# Side-chain changes in a minibinder against a MerR-type domain

The binder covers a mostly helical surface of an HTH merR-type domain-containing protein from Actinomycetes, where aromatic and aliphatic side chains lie among charged and polar ones.

Target sequence: MSVTGPSLDVTDPARELPRHSIGAAARHCGLSQDTLRWYERIGLLAHIGRDNTGKRRFSDRDLDWLTLITRLRTTGMTVADMIRYAELVRAGASTIPERLAMFRKTRADVLERIAELEQTVAVLDHKISIYEQQTLSDAVRSTDNAAS

Starting minibinder, 84 residues: SDDDDNDAKVDRIQDRVFDFFRREGPGITEFEAYDLFLDFFPFVDRRGGGDEDLDDIVDRTGGTEEEQLEAVLEIAREFLRALR

Structure prediction before any mutation:
Amino acid sequence: MSVTGPSLDVTDPARELPRHSIGAAARHCGLSQDTLRWYERIGLLAHIGRDNTGKRRFSDRDLDWLTLITRLRTTGMTVADMIRYAELVRAGASTIPERLAMFRKTRADVLERIAELEQTVAVLDHKISIYEQQTLSDAVRSTDNAAS
Amino acid sequence: SDDDDNDAKVDRIQDRVFDFFRREGPGITEFEAYDLFLDFFPFVDRRGGGDEDLDDIVDRTGGTEEEQLEAVLEIAREFLRALR
Repeated sequence: MSVTGPSLDVTDPARELPRHSIGAAARHCGLSQDTLRWYERIGLLAHIGRDNTGKRRFSDRDLDWLTLITRLRTTGMTVADMIRYAELVRAGASTIPERLAMFRKTRADVLERIAELEQTVAVLDHKISIYEQQTLSDAVRSTDNAAS
Repeated sequence: SDDDDNDAKVDRIQDRVFDFFRREGPGITEFEAYDLFLDFFPFVDRRGGGDEDLDDIVDRTGGTEEEQLEAVLEIAREFLRALR
């Protein structure tokens, strides 16, 4: 059946057709085939269609979903959060407020990590300033001696 | 039929390897095991010189599904040791 993602594209049923091999899907999203199998097993993907020989066939909608969850992975969302998000999307539009809350929390977490990195930069700036002053002090002393 | 679907076999082997990760790490939550397993797949690929997956291991090992599982578990043990 359909992979999670935009639920209201009723004008293009072809996006639901299972057409792409697992190899093509893996190339599309830059993941291994094993990762895609595992994503289905743990609920990040809905059940993927199979062809007559039993091989997985991904629809265009499945590929769009893979693109989205791959990008969400880079935001630092935990696997647990991503599975929960996938469940919420599959449950339909009634869960949009909960999805919004989840993304606001994720955004706040990312901002906290940015602030932590900014603190690290501040430590480095302090150290650099100390060593710059020592270098300048040595140069001034040397210049004073030469200038007499 | 004797032409078993490798997808179904690989799915079963993945489940068995996931169970192995859960057992080898007492106190590992289900979600921690999910994350660990996602690191395992790239390890398999790199160990095989690139572009290798569990299907390739199954095909190269041959034999029974239990023999194929044991080959994958040997790599999983190697992976866990590399994490220490």

All structures and outcomes here are computed, so statements about binding describe predicted interface quality, untested by experiment. Each step makes one change to the parent sequence, meaning the best design so far.

## F37W

Binder F37, in helix 2, rests against target W38. Does the binder gain or lose affinity with tryptophan here?

Prediction: It loses affinity. No reliable bound arrangement emerges, so contacts cannot explain the loss, though the larger ring may be hard to accommodate.

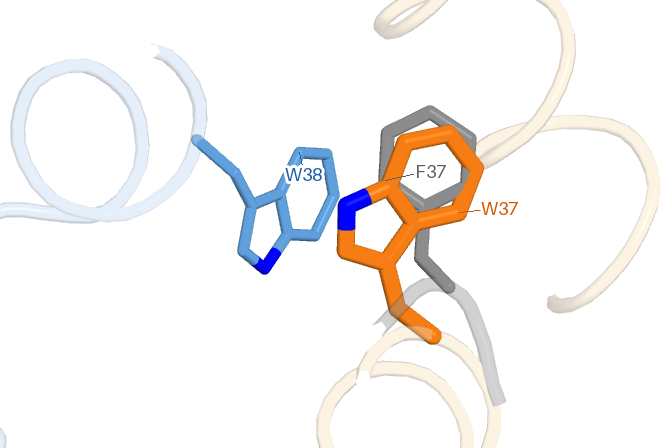
F37W beside target W38, with the old side chain gray, the new one orange and the target's residues blue. Dashes in these pictures mark polar contacts in a single prediction; a bond that most other predictions lack is treated as absent in the text.

## F41K

Binder F41, in helix 2, lies against target D34, T35 and W38. Will lysine let the binder engage the target more strongly?

Prediction: No, less strongly. The variant cannot be placed with confidence. A flexible, charged chain probably replaces the broad ring poorly, even with an acid nearby.

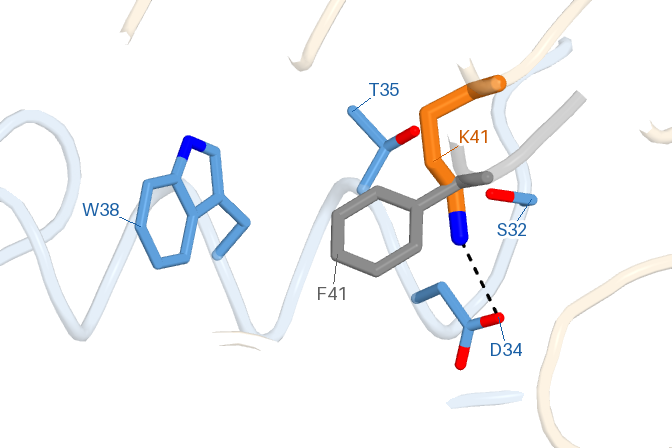
F41K with target S32, D34, T35 and W38.

## D53E

Binder D53 sits in a loop, near the like charge of target D34. Is a glutamate variant worse at binding than the parent sequence?

Prediction: No, it is far better. E53 packs against target S32 and Q33 and hydrogen-bonds to the backbone of Q33 and D34. The like charge remains close, but the extra methylene seems to bring these partners within reach. D53E is carried forward.

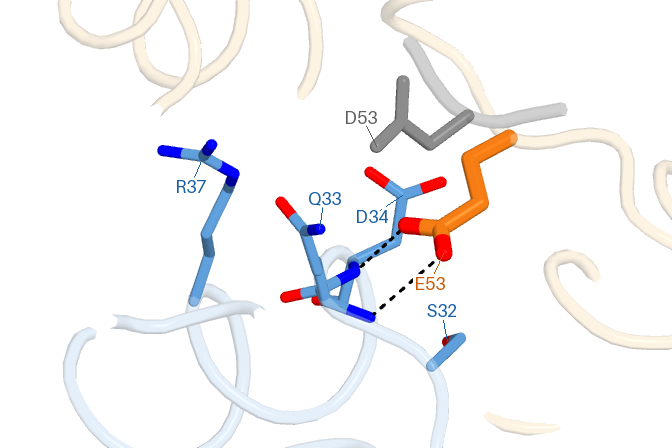
D53E with target S32, Q33, D34 and R37.

## V10E

Binder V10, in helix 1, touches target R37. Can a variant with glutamate here out-bind the parent sequence?

Prediction: No, it falls far short. E10 still touches R37 but sits near target D34, which probably repels it. Binder Q14 gains contact with target W38, while binder D11 loses its salt bridge to R37.

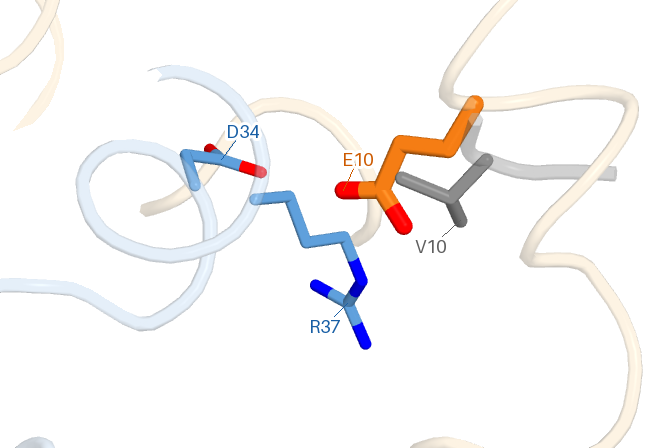
V10E with target D34 and R37.

## D3A

Binder D3, in the N-terminal loop, forms a salt bridge with target R57. Does alanine improve recognition of the target?

Prediction: No, recognition worsens. A3 makes no lasting target contact, suggesting that charge pairing is useful even at the end of the chain.

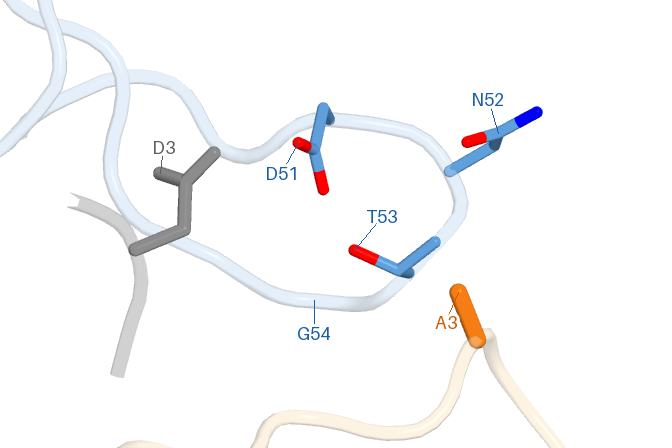
D3A, with the old binder laid onto the new pose, near target D51, N52, T53 and G54.

## L38F

Binder L38, in helix 2, nestles against target W38 and Y39. Relative to the parent sequence, is the phenylalanine variant a tighter or a looser binder?

Prediction: Looser. F38 keeps Y39 and reaches target R73 and V79 but leaves W38, and binder D11 loses its bridge to target R37. Branched leucine may fit this space better than a flat ring.

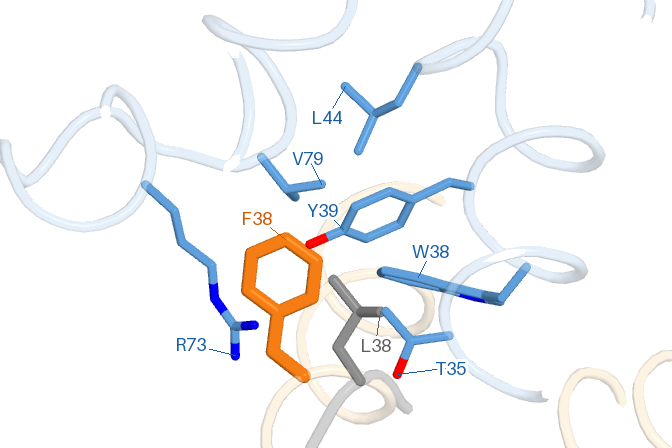
L38F with target T35, W38, Y39, L44, R73 and V79.

## Q14F

Binder Q14, in helix 1, hydrogen-bonds to the backbone of target D34 and touches R37. Does the phenylalanine variant gain or lose affinity?

Prediction: It loses affinity. F14 meets target W38 but cannot make the hydrogen bond, a likely cost. Binder D11 trades its bridges with target R37 and R56 for R41. Added packing, of binder L38 on target R73 and binder E53 on target D34, apparently does not compensate.

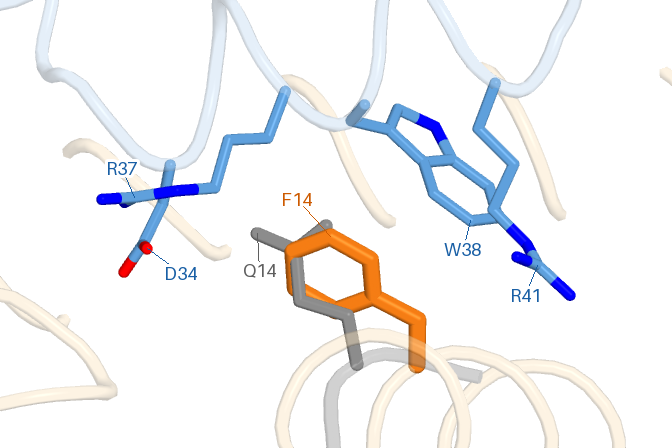
Q14F with target D34, R37, W38 and R41.

## D11E

Binder D11, in helix 1, forms salt bridges with target R37 and R56. Will glutamate let the binder engage more strongly?

Prediction: No, much less strongly. The modelled complex is too uncertain to supply contacts. Since the charge is unchanged, the position may depend on aspartate's shorter reach.

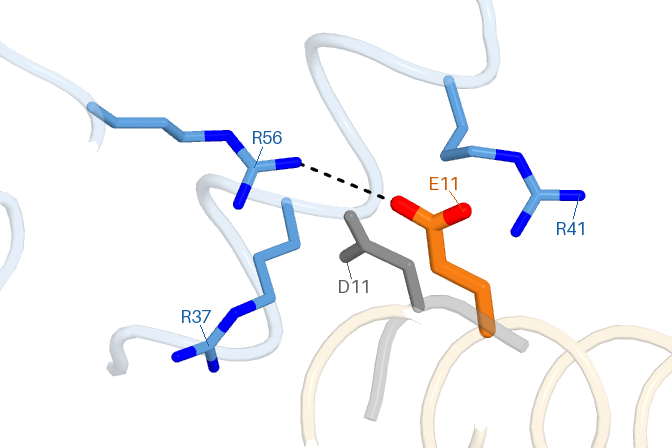
D11E with target R37, R41 and R56.

## D5L

Binder D5, early in helix 1, pairs its charge with target K55. Is the leucine variant worse at binding than the parent sequence?

Prediction: Yes, far worse. L5 only grazes K55, although binder Q14 gains contact with target W38. Losing the salt bridge is the likely cause.

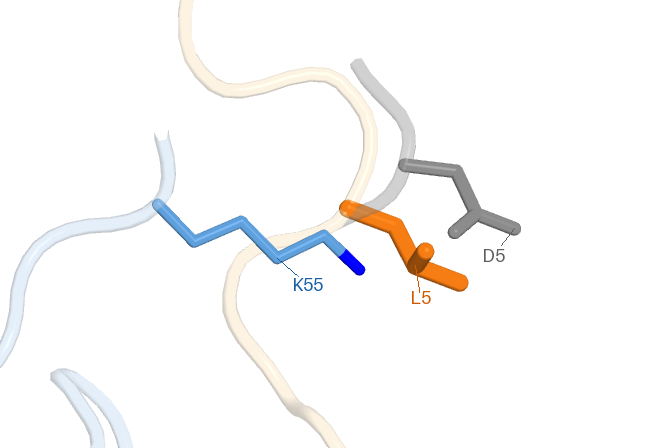
D5L with target K55.

## L54H

Binder L54, in helix 3, leans on target D34 and hydrogen-bonds to it through its own backbone. Can the histidine variant out-bind the parent sequence?

Prediction: No, it falls well short. H54 has no stable target contact. Binder E53 loses its hold on target S32 and the Q33 backbone, and binder D11 loses target R37. New contacts form elsewhere, including binder D55 with target Q33, but leucine appears to be needed to seat this region.

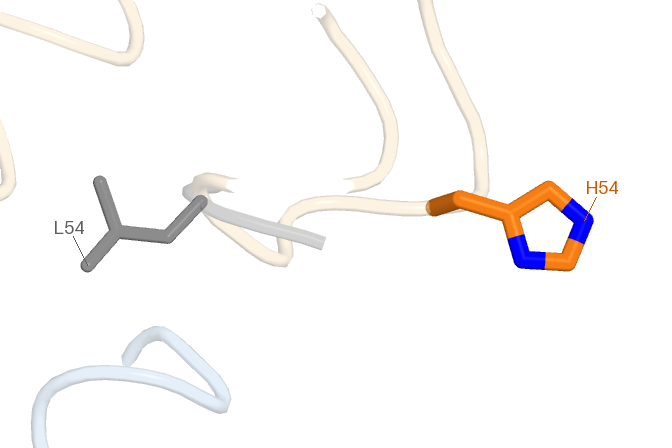
L54H, with the old binder laid onto the new pose.

## D7Y

Binder D7, in helix 1, makes salt bridges to target R37 and R56. Does tyrosine improve recognition of the target?

Prediction: No, recognition worsens sharply. No dependable binding mode appears. A bulky, neutral ring cannot replace the charge pairing, which plausibly accounts for the loss.

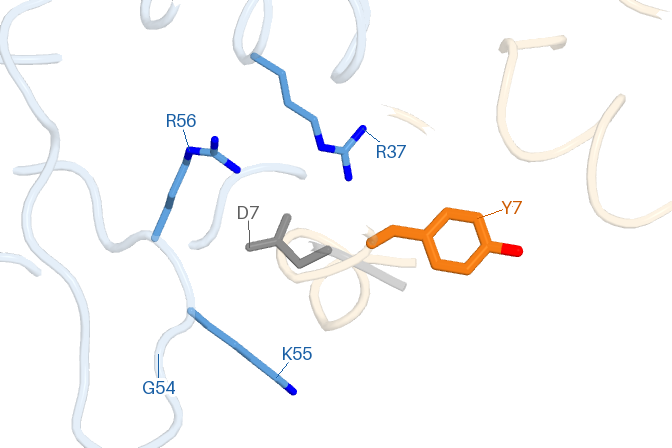
D7Y with target R37, G54, K55 and R56.

## D11A

This step puts alanine in place of binder D11, the partner of target R37 and R56. Is the variant a tighter or a looser binder than the parent sequence?

Prediction: Much looser. Its placement on the target is uncertain. Taken with D11E, this suggests that the position needs both a negative charge and a short side chain.

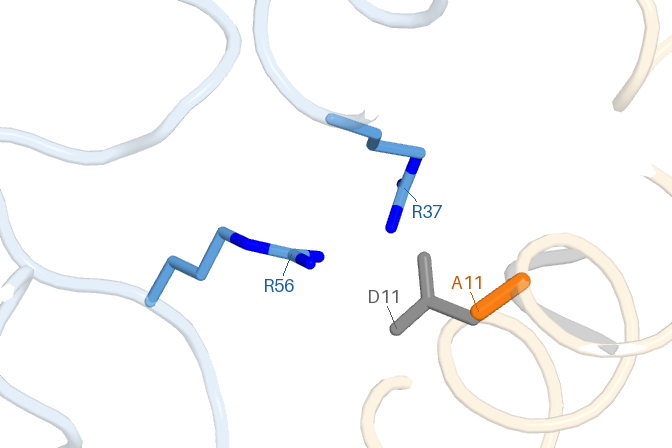
D11A, with the variant laid onto the earlier design's pose, beside target R37 and R56.

## Y34R

Binder Y34, in helix 2, lies across target W38, I42, V79 and I83, with a backbone hydrogen bond to W38. Does the arginine variant gain or lose affinity?

Prediction: It loses affinity. R34 retains only I42, and binder E53 loses its bond to the backbone of target D34. This nonpolar patch presumably suits a ring better than a charged chain.

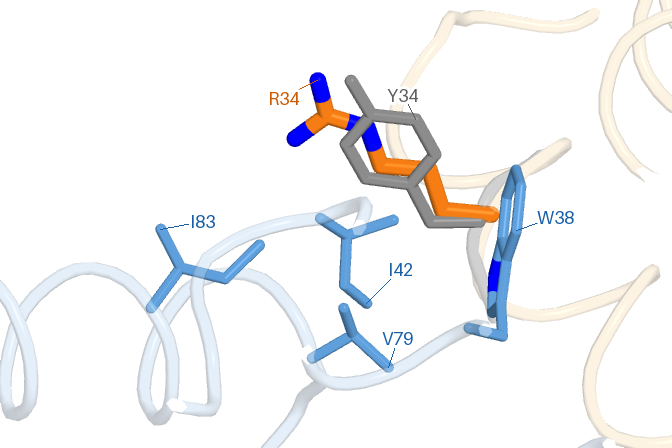
Y34R with target W38, I42, V79 and I83.

## D35E

Binder D35, in helix 2, forms a salt bridge with target R73 and touches V79. Will glutamate let the binder engage more strongly?

Prediction: Yes, more strongly. E35 keeps those contacts and adds a hydrogen bond to the V79 backbone, probably thanks to its longer reach. D35E joins D53E in the parent sequence.

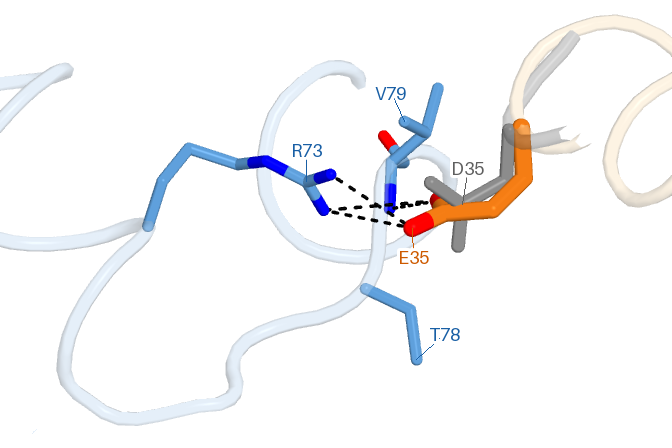
D35E with target R73, T78 and V79.

## F37Y

Binder F37 still rests against target W38. Is a tyrosine variant worse at binding than the parent sequence?

Prediction: Yes, far worse. Y37 stays against W38, while binder D11 loses its bridge to target R37. The contacts do not readily explain so large a drop; the added hydroxyl may fit poorly.

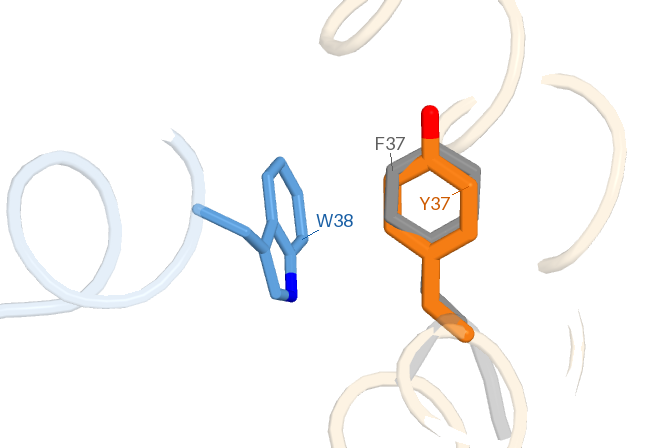
F37Y with target W38.

## F37W alongside D35E and D53E

Tryptophan again replaces binder F37 next to target W38, now with both glutamates present. Can this variant out-bind the parent sequence?

Prediction: No, it falls far short. Once more there is no trustworthy bound structure, consistent with limited room at this position.

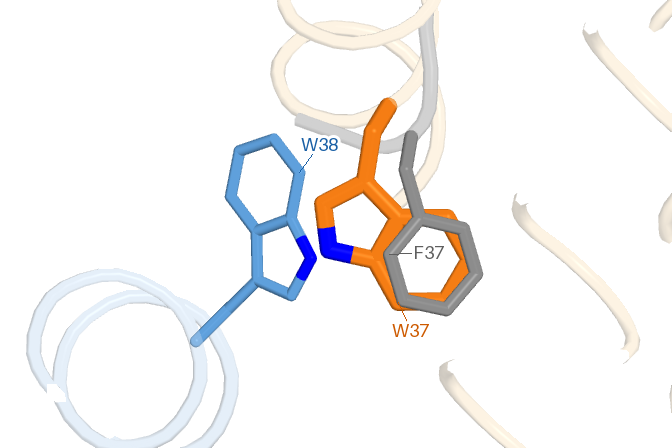
F37W with target W38.

## F37M

Methionine replaces the ring of binder F37 that contacts target W38. Does this change improve recognition of the target?

Prediction: Yes, recognition improves. M37 keeps the W38 contact, and binder D4 now touches target K55. A slim, flexible, nonpolar chain may fit better than any of the rings tried. Binder D11 loses target R37 here too, so that loss alone is unlikely to explain the earlier setbacks. F37M is kept.

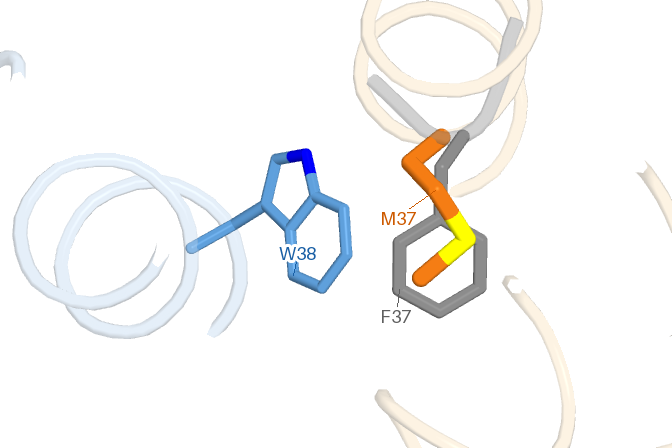
F37M with target W38.

## D35E, F37M and D53E together

The best design overall carries these three changes. It ranks far above the start, and its interface is predicted with confidence.

Final sequence: SDDDDNDAKVDRIQDRVFDFFRREGPGITEFEAYELMLDFFPFVDRRGGGDEELDDIVDRTGGTEEEQLEAVLEIAREFLRALR

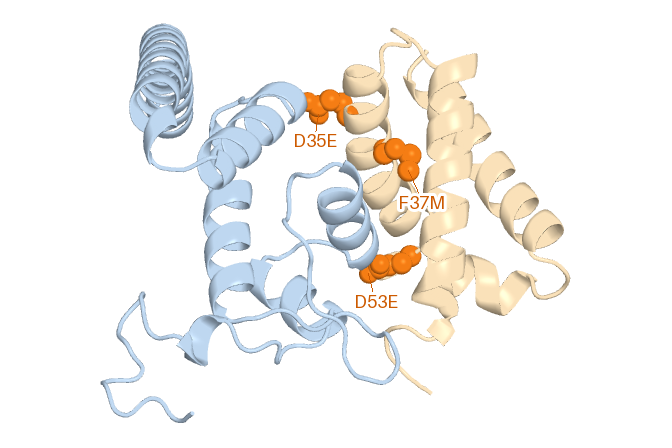
The whole final complex, with the target pale blue, the binder pale orange and the side chains that differ from the start as orange spheres.

## What does this target want from a binder?

The predictions favor a well-fitted nonpolar cluster around target W38, formed by binder Y34, M37, L38 and F41. Binder F18 also meets W38, and F31 covers target A80 and I83, though neither is varied here.

They also favor acids facing the target's basic residues: binder D5 at K55, D7 at R37 and R56, and D11 at R56, with D3 left acidic too. Length matters as well as charge. Aspartate is preferred at binder position 11, and glutamate at 35 and 53, where it reaches the target backbone. Around target D34, binder Q14 and L54 are worth keeping for their modelled hydrogen bonds and packing.

The predictions argue against larger rings at binder position 37, aromatic replacements at 14, 38 or 54, positive charges at 34 or 41, an acid at 10, and neutral residues in place of the acids at 3, 5, 7 and 11.